Minibinder mutations against a Panagrellus redivivus Robl_LC7 domain protein

A tryptophan on an exposed β-strand lay at the centre of the binding site on the target, a Robl_LC7 domain-containing protein from Panagrellus redivivus. The structures described here were predicted, and every outcome came from comparing modelled interfaces, with nothing measured.

Target sequence: MGISIKQSLQRVLTTTTDVNTIIITDQDGVPIITEGLGEKIRYINTLTNAFATALEQGVKLGLGDLKSWTFVYETQQVVVLARAPFQIYILATPEANTIALTTLIEGHLKPILLELESVYRQVNGNKGF

Starting binder: MEEALKKFIEAAIIFIYLLGPNPKMLIIETEDGEILYFKLQGNPEDIEEYSESLRKKIEKFLQ

Predicted complex (target, then binder):
């Protein structure tokens, strides 16, 4: 397994400015890992269900499989990614270039998510969703 | 199409209102890598007006 998944995420946060927190959940909205400043997203299980609905309906609408939603607020930005069987929430400052940071972070996240999926399958059986 | 759009908008509204105050914009990256920017307009205290404003913008894009 190498270095811990959490240590790998901490390194990602250290090398990216303007990103404060990364939260990875399963498809039911149960937080698996939270790294960074430790901010919580209230009602994250409700949000996870809503995003799953949005992905399903987006396909019916002709948008394809959505890569991300980004919500821009005065005091923060929140990026939501679907990378089955996980959802990833990235909390960033309002000044962040989230499109550029998401691309960079996804590159770093890919090997981390593959390792997390391997561990997840060992604990929860052989099927992801 | 109309039911799918309704559910899509409902999901977006859930996020907009639960994530925090003072929403400004929703940005969507499609499967093809197209970046769609939806400025959030209307009176946020009137959730129906706000939802309808977003629906109209998405409908226009889908046509």
């Amino acid at each position: 397994m190498g270095i811990s998944i959490k240590q790998s995420l901490q390194r990602v946060l250290t090398t990216t400015t303007d990103v404060n927190t990364i939260i990875i959940t399963d498809q039911d909205g149960v937080p698996i890992i939270t790294e960074g400043l430790g901010e919580k997203i209230r009602y994250i299980n409700t949000l996870t269900n809503a995003f799953a609905t949005a992905l399903e309906q987006g396909v019916k609408l002709g948008l394809g499989d959505l890569k991300s939603w980004t919500f821009v607020y005065e005091t923060q930005q929140v990026v939501v990614l679907a990378r089955a069987p996980f959802q990833i929430y990235i909390l960033a400052t309002p000044e962040a270039n989230t499109i550029a940071l998401t691309t960079l972070i996804e590159g770093h996240l890919k090997p981390i998510l593959l390792e997390l999926e391997s561990v997840y399958r060992q604990v929860n059986g052989n099927k992801g969703f | 199409m109309e039911e799918a759009l309704k559910k899509f908008i409902e999901a977006a509204i859930i996020f907009i209102y639960l994530l925090g105050p003072n929403p400004k914009m929703l940005i969507i990256e499609t499967e093809d890598g197209e970046i769609l920017y939806f400025k959030l307009q209307g009176n946020p205290e009137d959730i129906e007006e706000y939802s309808e404003s977003l629906r109209k913008k998405i409908e226009k894009f889908l046509q």

The binder's first helix ran along a largely hydrophobic groove lined by target W69, F71 and the helix spanning T46 to L61. Its first strand paired with the target's strand from K67 to V72. Each mutant was made from and compared with the reference, meaning the best design up to that point, initially the starting binder.

E29→D shortened a binder strand residue that rested against target K67 and made backbone hydrogen bonds to K67 and S68. Computed binding stayed about level, and the mutation was not kept. Aspartate preserved these contacts, as might be expected where the pairing ran through the backbone, although binder E31 lost its hydrogen bond to target D65.

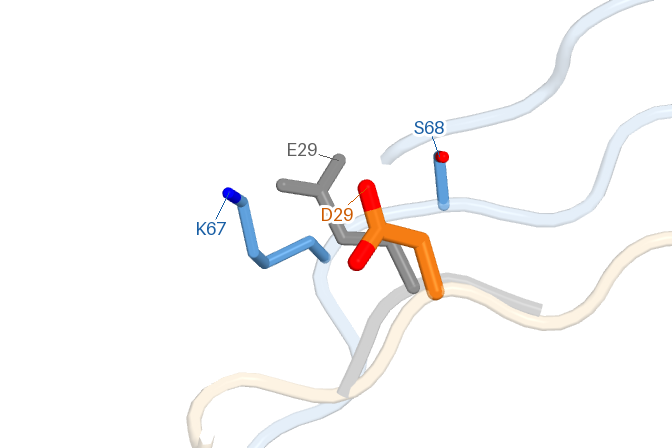
E29→D beside target K67 and S68, with the old side chain in gray, the new one in orange and target residues in blue. Only one of the repeated predictions is pictured each time, with dashes for its possible hydrogen bonds; the discussion ignores those that don't recur across predictions.

F8→Y, A12→V and L19→I altered the binder's first helix. F8 had sat among target A54, Q57, G58, L61, L63, L66 and W69, A12 against W69, and L19 against L47, F71, Y73 and V78. The modelled interface was about as good as before, so the reference stood. Tyrosine hydrogen-bonded to target W69 but left L66, valine added F71, and isoleucine lost L47 and F71. Gains and losses may have cancelled.

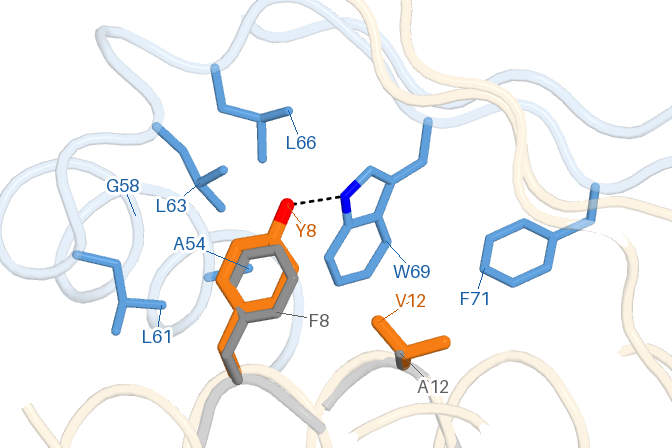
F8→Y and A12→V among target L61, L63, L66, W69 and F71.

F15→W was paired with L19→H. Binder F15 had filled a pocket of target L47, A50, F51, W69, F71 and V80, with L19 covering the adjoining patch. Computed binding went down. Tryptophan reached target V78 and Y89 but gave up A50 and F51, while histidine met I41 and hydrogen-bonded to Q76 but left L47 and F71. The larger ring, the added polarity or both probably suited this greasy surface less well.

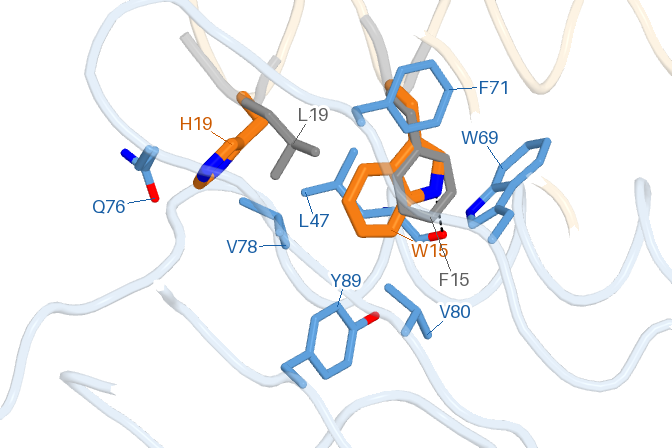
F15→W and L19→H with target L47, W69, F71, Q76 and Y89.

A4→E replaced a binder alanine lying against target Q57, K60 and L61. The modelled interface improved, and this mutant became the reference. Glutamate touched the same residues, and farther away binder E29 gained a salt bridge to target K67. A negative charge near target K60 may have helped, though no salt bridge appeared there.

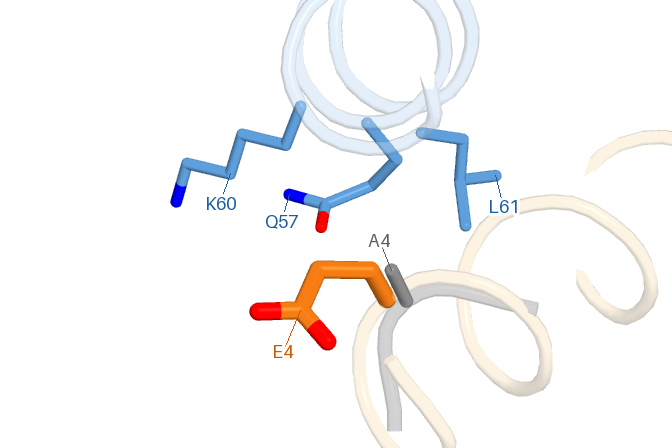
A4→E next to target Q57, K60 and L61.

L18→A, G20→W and N22→L changed the end of the binder's helix and the following loop. L18 had touched target Y43, T46 and L47, G20 had grazed Y73, and N22 had shared a backbone hydrogen bond with E74. Together they sent computed binding down. Tryptophan settled against target Y73 and Q76, but alanine no longer reached Y43 and the bond to E74 disappeared. Glycine and asparagine often support tight turns, so replacing them may have strained the loop.

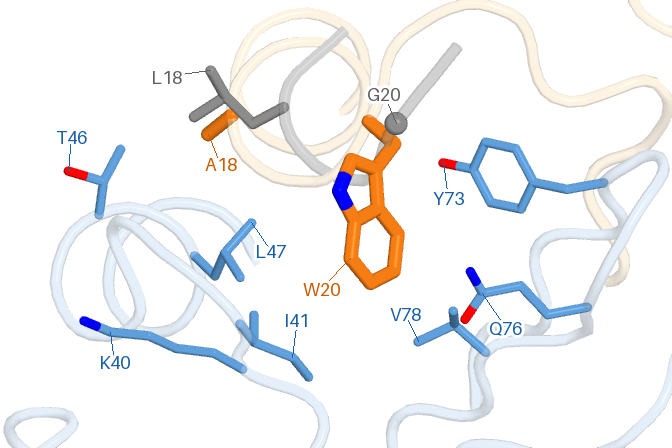
L18→A and G20→W near target T46, L47, Y73 and Q76.

A12→G and I16→A trimmed binder side chains that had touched target W69 and F71, respectively. The modelled interface deteriorated sharply. Alanine still reached F71, but glycine only brushed W69, and binder E4 lost target Q57 and K60. Thinner packing and a helix loosened by glycine were both plausible causes.

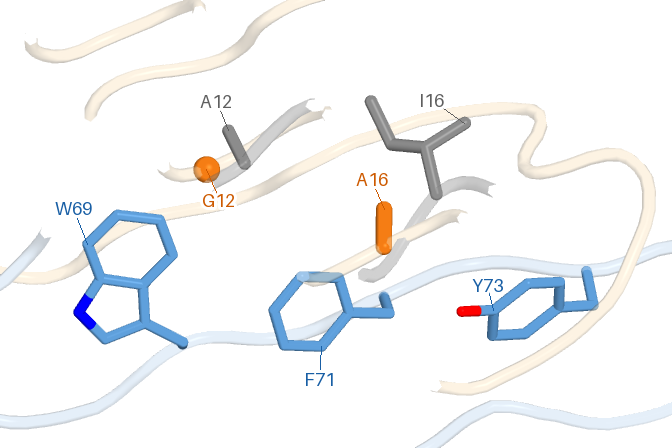
A12→G and I16→A facing target W69, F71 and Y73.

L5→F, F15→N and N22→F replaced a binder leucine that touched target L61, the phenylalanine in the pocket, and the asparagine bonded to target E74. Computed binding went far down. The binder could not be placed reliably, so its contacts could not be read. A small polar residue in the hydrophobic pocket was a likely culprit, although it was not tested alone.

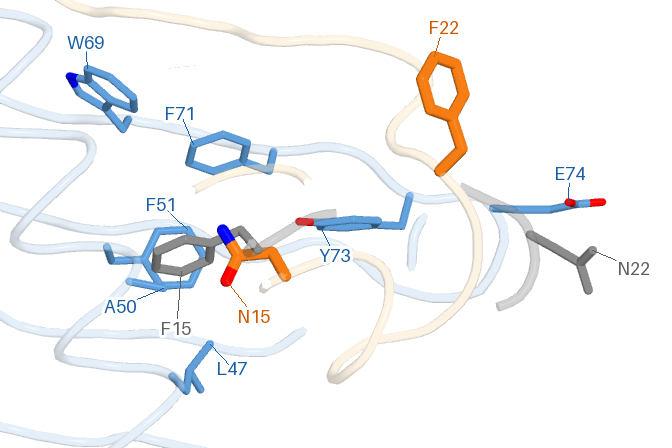
F15→N and N22→F with target L47, F51, W69, F71 and E74.

F15→Y added a hydroxyl to the binder's pocket residue, while M25→T and I27→L changed strand residues lying on target V72 and T70. The result was a large deterioration of the modelled interface. Both strand positions kept their contacts. Tyrosine hydrogen-bonded to target Y89 but lost A50, W69 and V80, which suggested that the pocket accommodated the hydroxyl poorly.

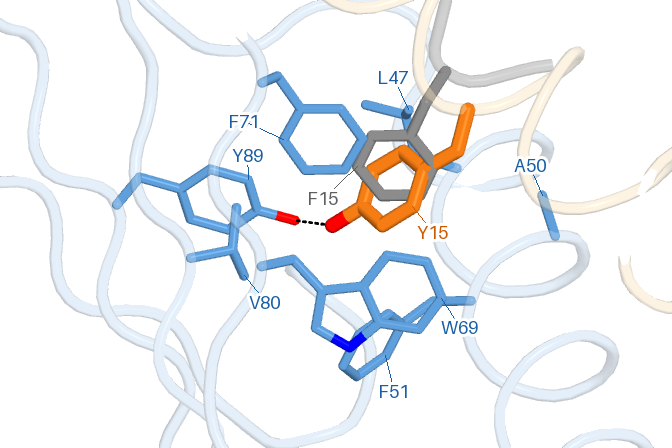
F15→Y among target L47, A50, F51, W69, F71, V80 and Y89.

K7→N, E31→N and I35→Y lay around the rim. Binder K7 had touched target Q57, E31 had sat by G64 and the similarly charged D65, and I35 had skimmed I99. Computed binding hardly moved, and none was carried forward. N7 hydrogen-bonded to target Q57, N31 made a backbone bond with D65, and Y35 leaned on I99. These edge contacts may have been too exposed to matter much.

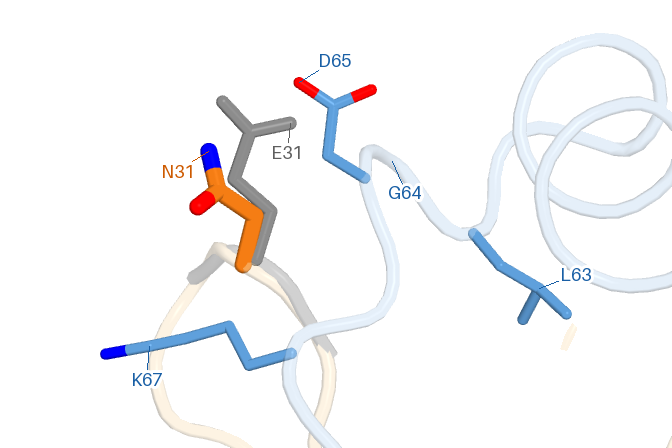
E31→N beside target L63, G64, D65 and K67.

E4→Y and N22→L replaced the binder glutamate beside target Q57, K60 and L61 and the asparagine bonded to target E74. The modelled interface deteriorated. Tyrosine kept K60 and L61 but lost Q57, and with leucine the E74 bond vanished again. Either the missing charge or the altered loop could have been responsible.

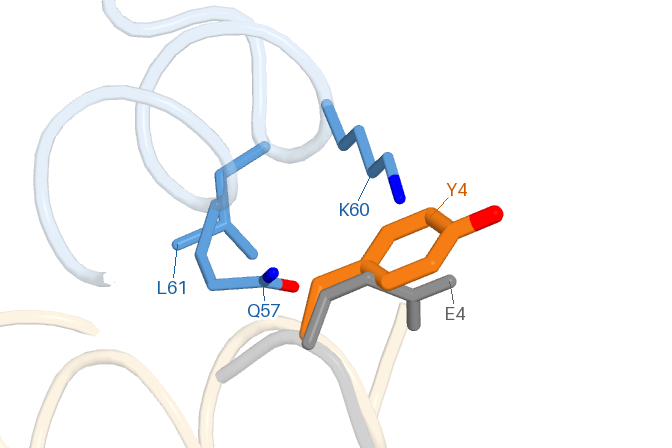
E4→Y against target Q57, K60 and L61.

L18→N and L26→F exchanged two binder leucines, the first against target Y43, T46 and L47 and the second against F71. Computed binding went up, and both mutations joined E4 in the reference. Phenylalanine touched target W69 as well as F71, whereas asparagine made only glancing contact. Better aromatic packing in the centre may have outweighed the loss at the edge, but the two effects were not separated.

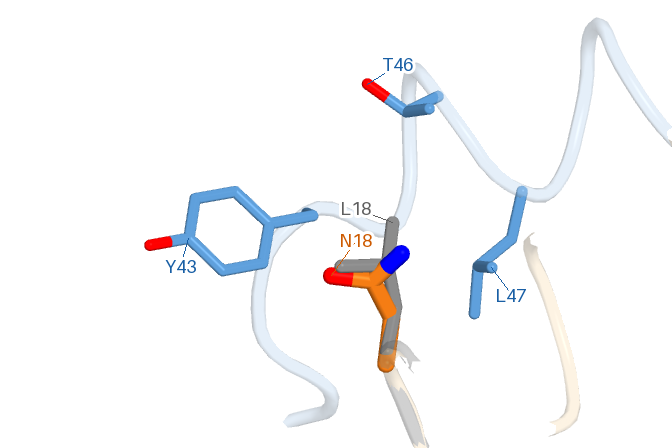
L18→N near target Y43, T46 and L47.

L5→F, I14→L and P23→T changed binder residues that had touched target L61, A50 and Y73, respectively. The modelled interface deteriorated severely, leaving no dependable binding geometry. Both mutants carrying L5→F ended this way, hinting that the ring was too bulky there, though losing the proline might also have loosened the loop.

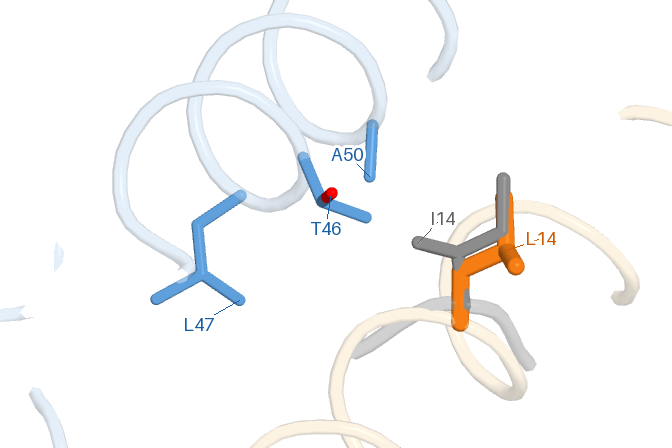
I14→L beside target T46, L47 and A50.

F8→Y was then made alone, at the binder ring enclosed by target A54, Q57, G58, L61, L63, L66 and W69. Computed binding went down. Tyrosine again gained a hydrogen bond to W69 and lost L66, and binder F15 lost a contact with target Y89. In this setting the new bond may not have repaid the cost of burying a hydroxyl.

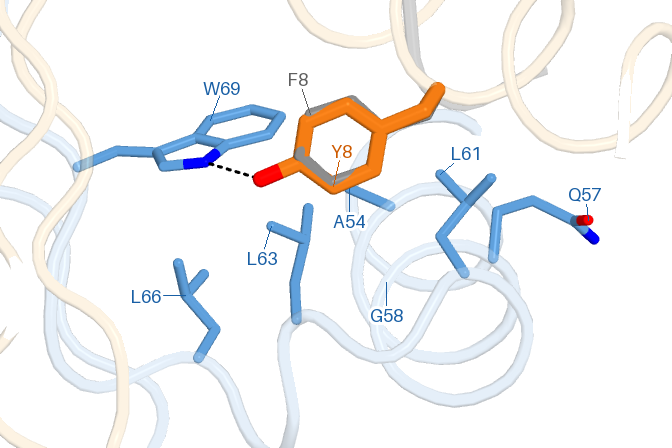
F8→Y among target A54, L61, L63, L66 and W69.

F8→Y was also combined with T30→L and E49→K. Binder T30 had only skirted target L63, D65, L66 and K67, and E49, on the second helix, had no consistent target contact. The modelled interface improved, and the reference took on all three. Tyrosine made the same contacts as before, lysine stayed clear of the target, and leucine lay against target L66. Since tyrosine alone had been unfavorable, the gain depended on one or both of its companions. Leucine plausibly supplied the L66 packing that tyrosine gave up.

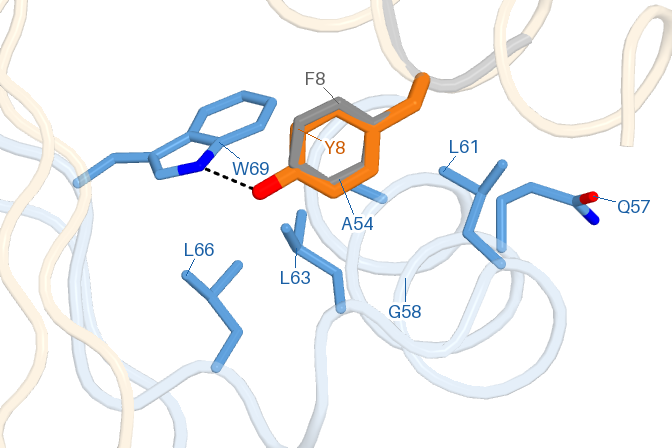
F8→Y with target Q57, G58, L61, L63, L66 and W69.

E29→K reversed the charge of a binder residue that had a salt bridge to target K67 and backbone bonds to K67 and S68. Computed binding was essentially unchanged, and the reference kept glutamate. The backbone bonds survived despite the neighbouring positive charges. As with aspartate earlier, strand pairing seemed to matter more here than the side chain.

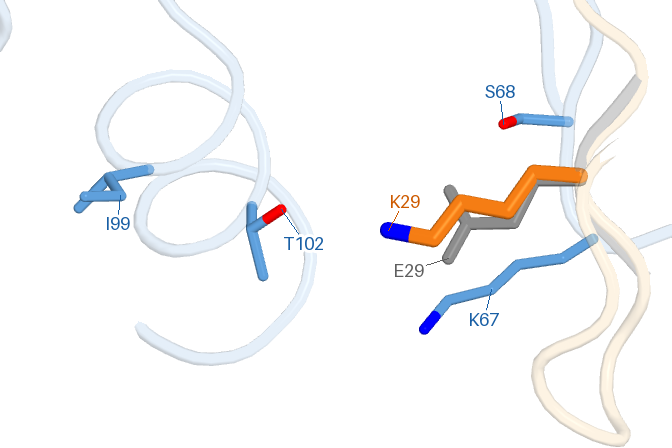
E29→K near target K67, S68, I99 and T102.

I28→K replaced a binder strand isoleucine resting on target W69. Computed binding went steeply down, and the binder's placement became uncertain. This single mutation probably forced a charge into the hydrophobic cluster around the tryptophan.

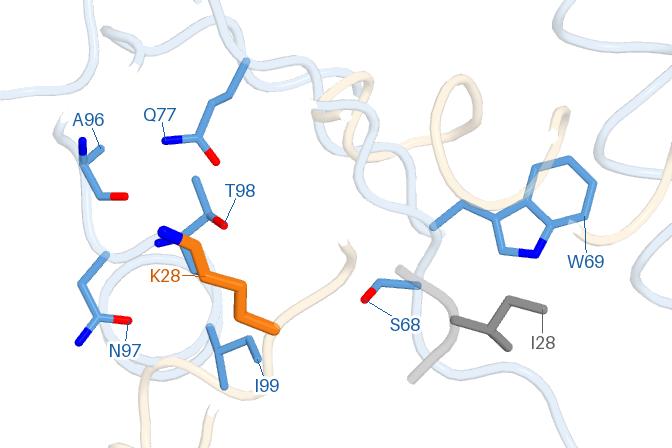
I28→K, laid onto the reference's pose, with target S68, W69, T98 and I99.

E4→D, N22→V and I27→K changed the binder glutamate beside target Q57, K60 and L61, the asparagine hydrogen-bonded to E74, and the isoleucine paired with T70. The modelled interface deteriorated greatly. No trustworthy arrangement emerged, so contacts could not explain the result, although a disturbed loop or a weakened strand was possible.

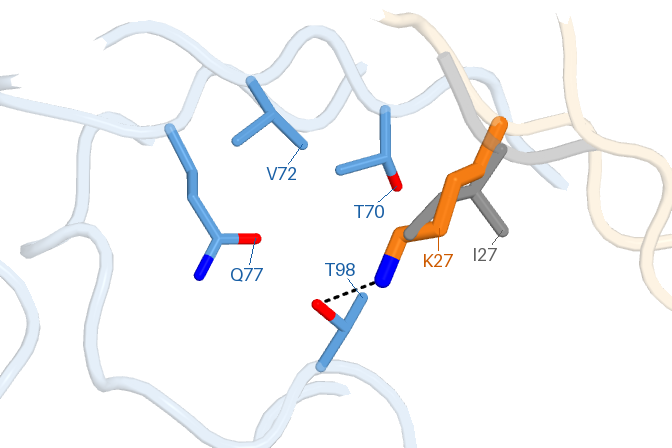
I27→K beside target T70, V72, Q77 and T98.

The best design overall carried A4→E, F8→Y, L18→N, L26→F, T30→L and E49→K. Its interface was predicted with confidence, and its computed binding was far above that of the starting binder.

Final binder: MEEELKKYIEAAIIFIYNLGPNPKMFIIELEDGEILYFKLQGNPEDIEKYSESLRKKIEKFLQ

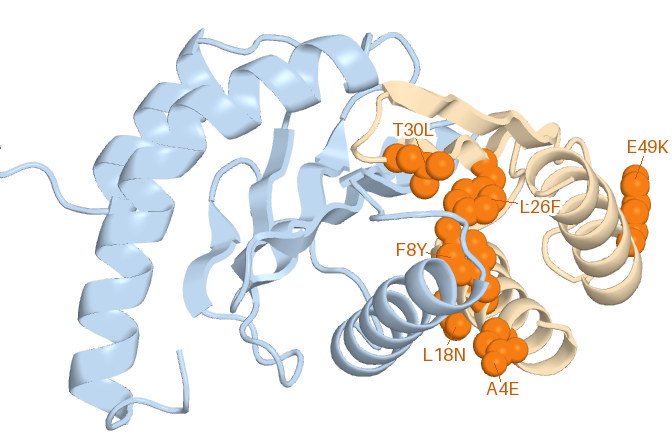
The final complex, with the target in pale blue, the binder in pale orange and side chains that differ from the start as orange spheres.

The predictions favored a binder that enclosed target W69 and F71 in hydrophobic side chains while pairing a strand with target K67 to V72. On the binder's helix, that meant phenylalanine at 15, supported by alanine at 12, isoleucine at 16 and an aliphatic residue at 19. Position 8 held an aromatic ring, with tyrosine part of a gain only alongside L30 and K49, and glutamate was preferred to alanine at 4. On the binder's strand, the favored set was phenylalanine at 26, isoleucine at 28 and leucine at 30. Binder position 29 accepted either charge, and 7, 18, 31 and 35 tolerated polar replacements.

The clearest thing to avoid was lysine at binder position 28. On the evidence of combined mutations only, the predictions also disfavored a larger or more polar residue at 15, trimming 12 and 16 together, phenylalanine at 5, and hydrophobic replacements for the loop asparagine at 22.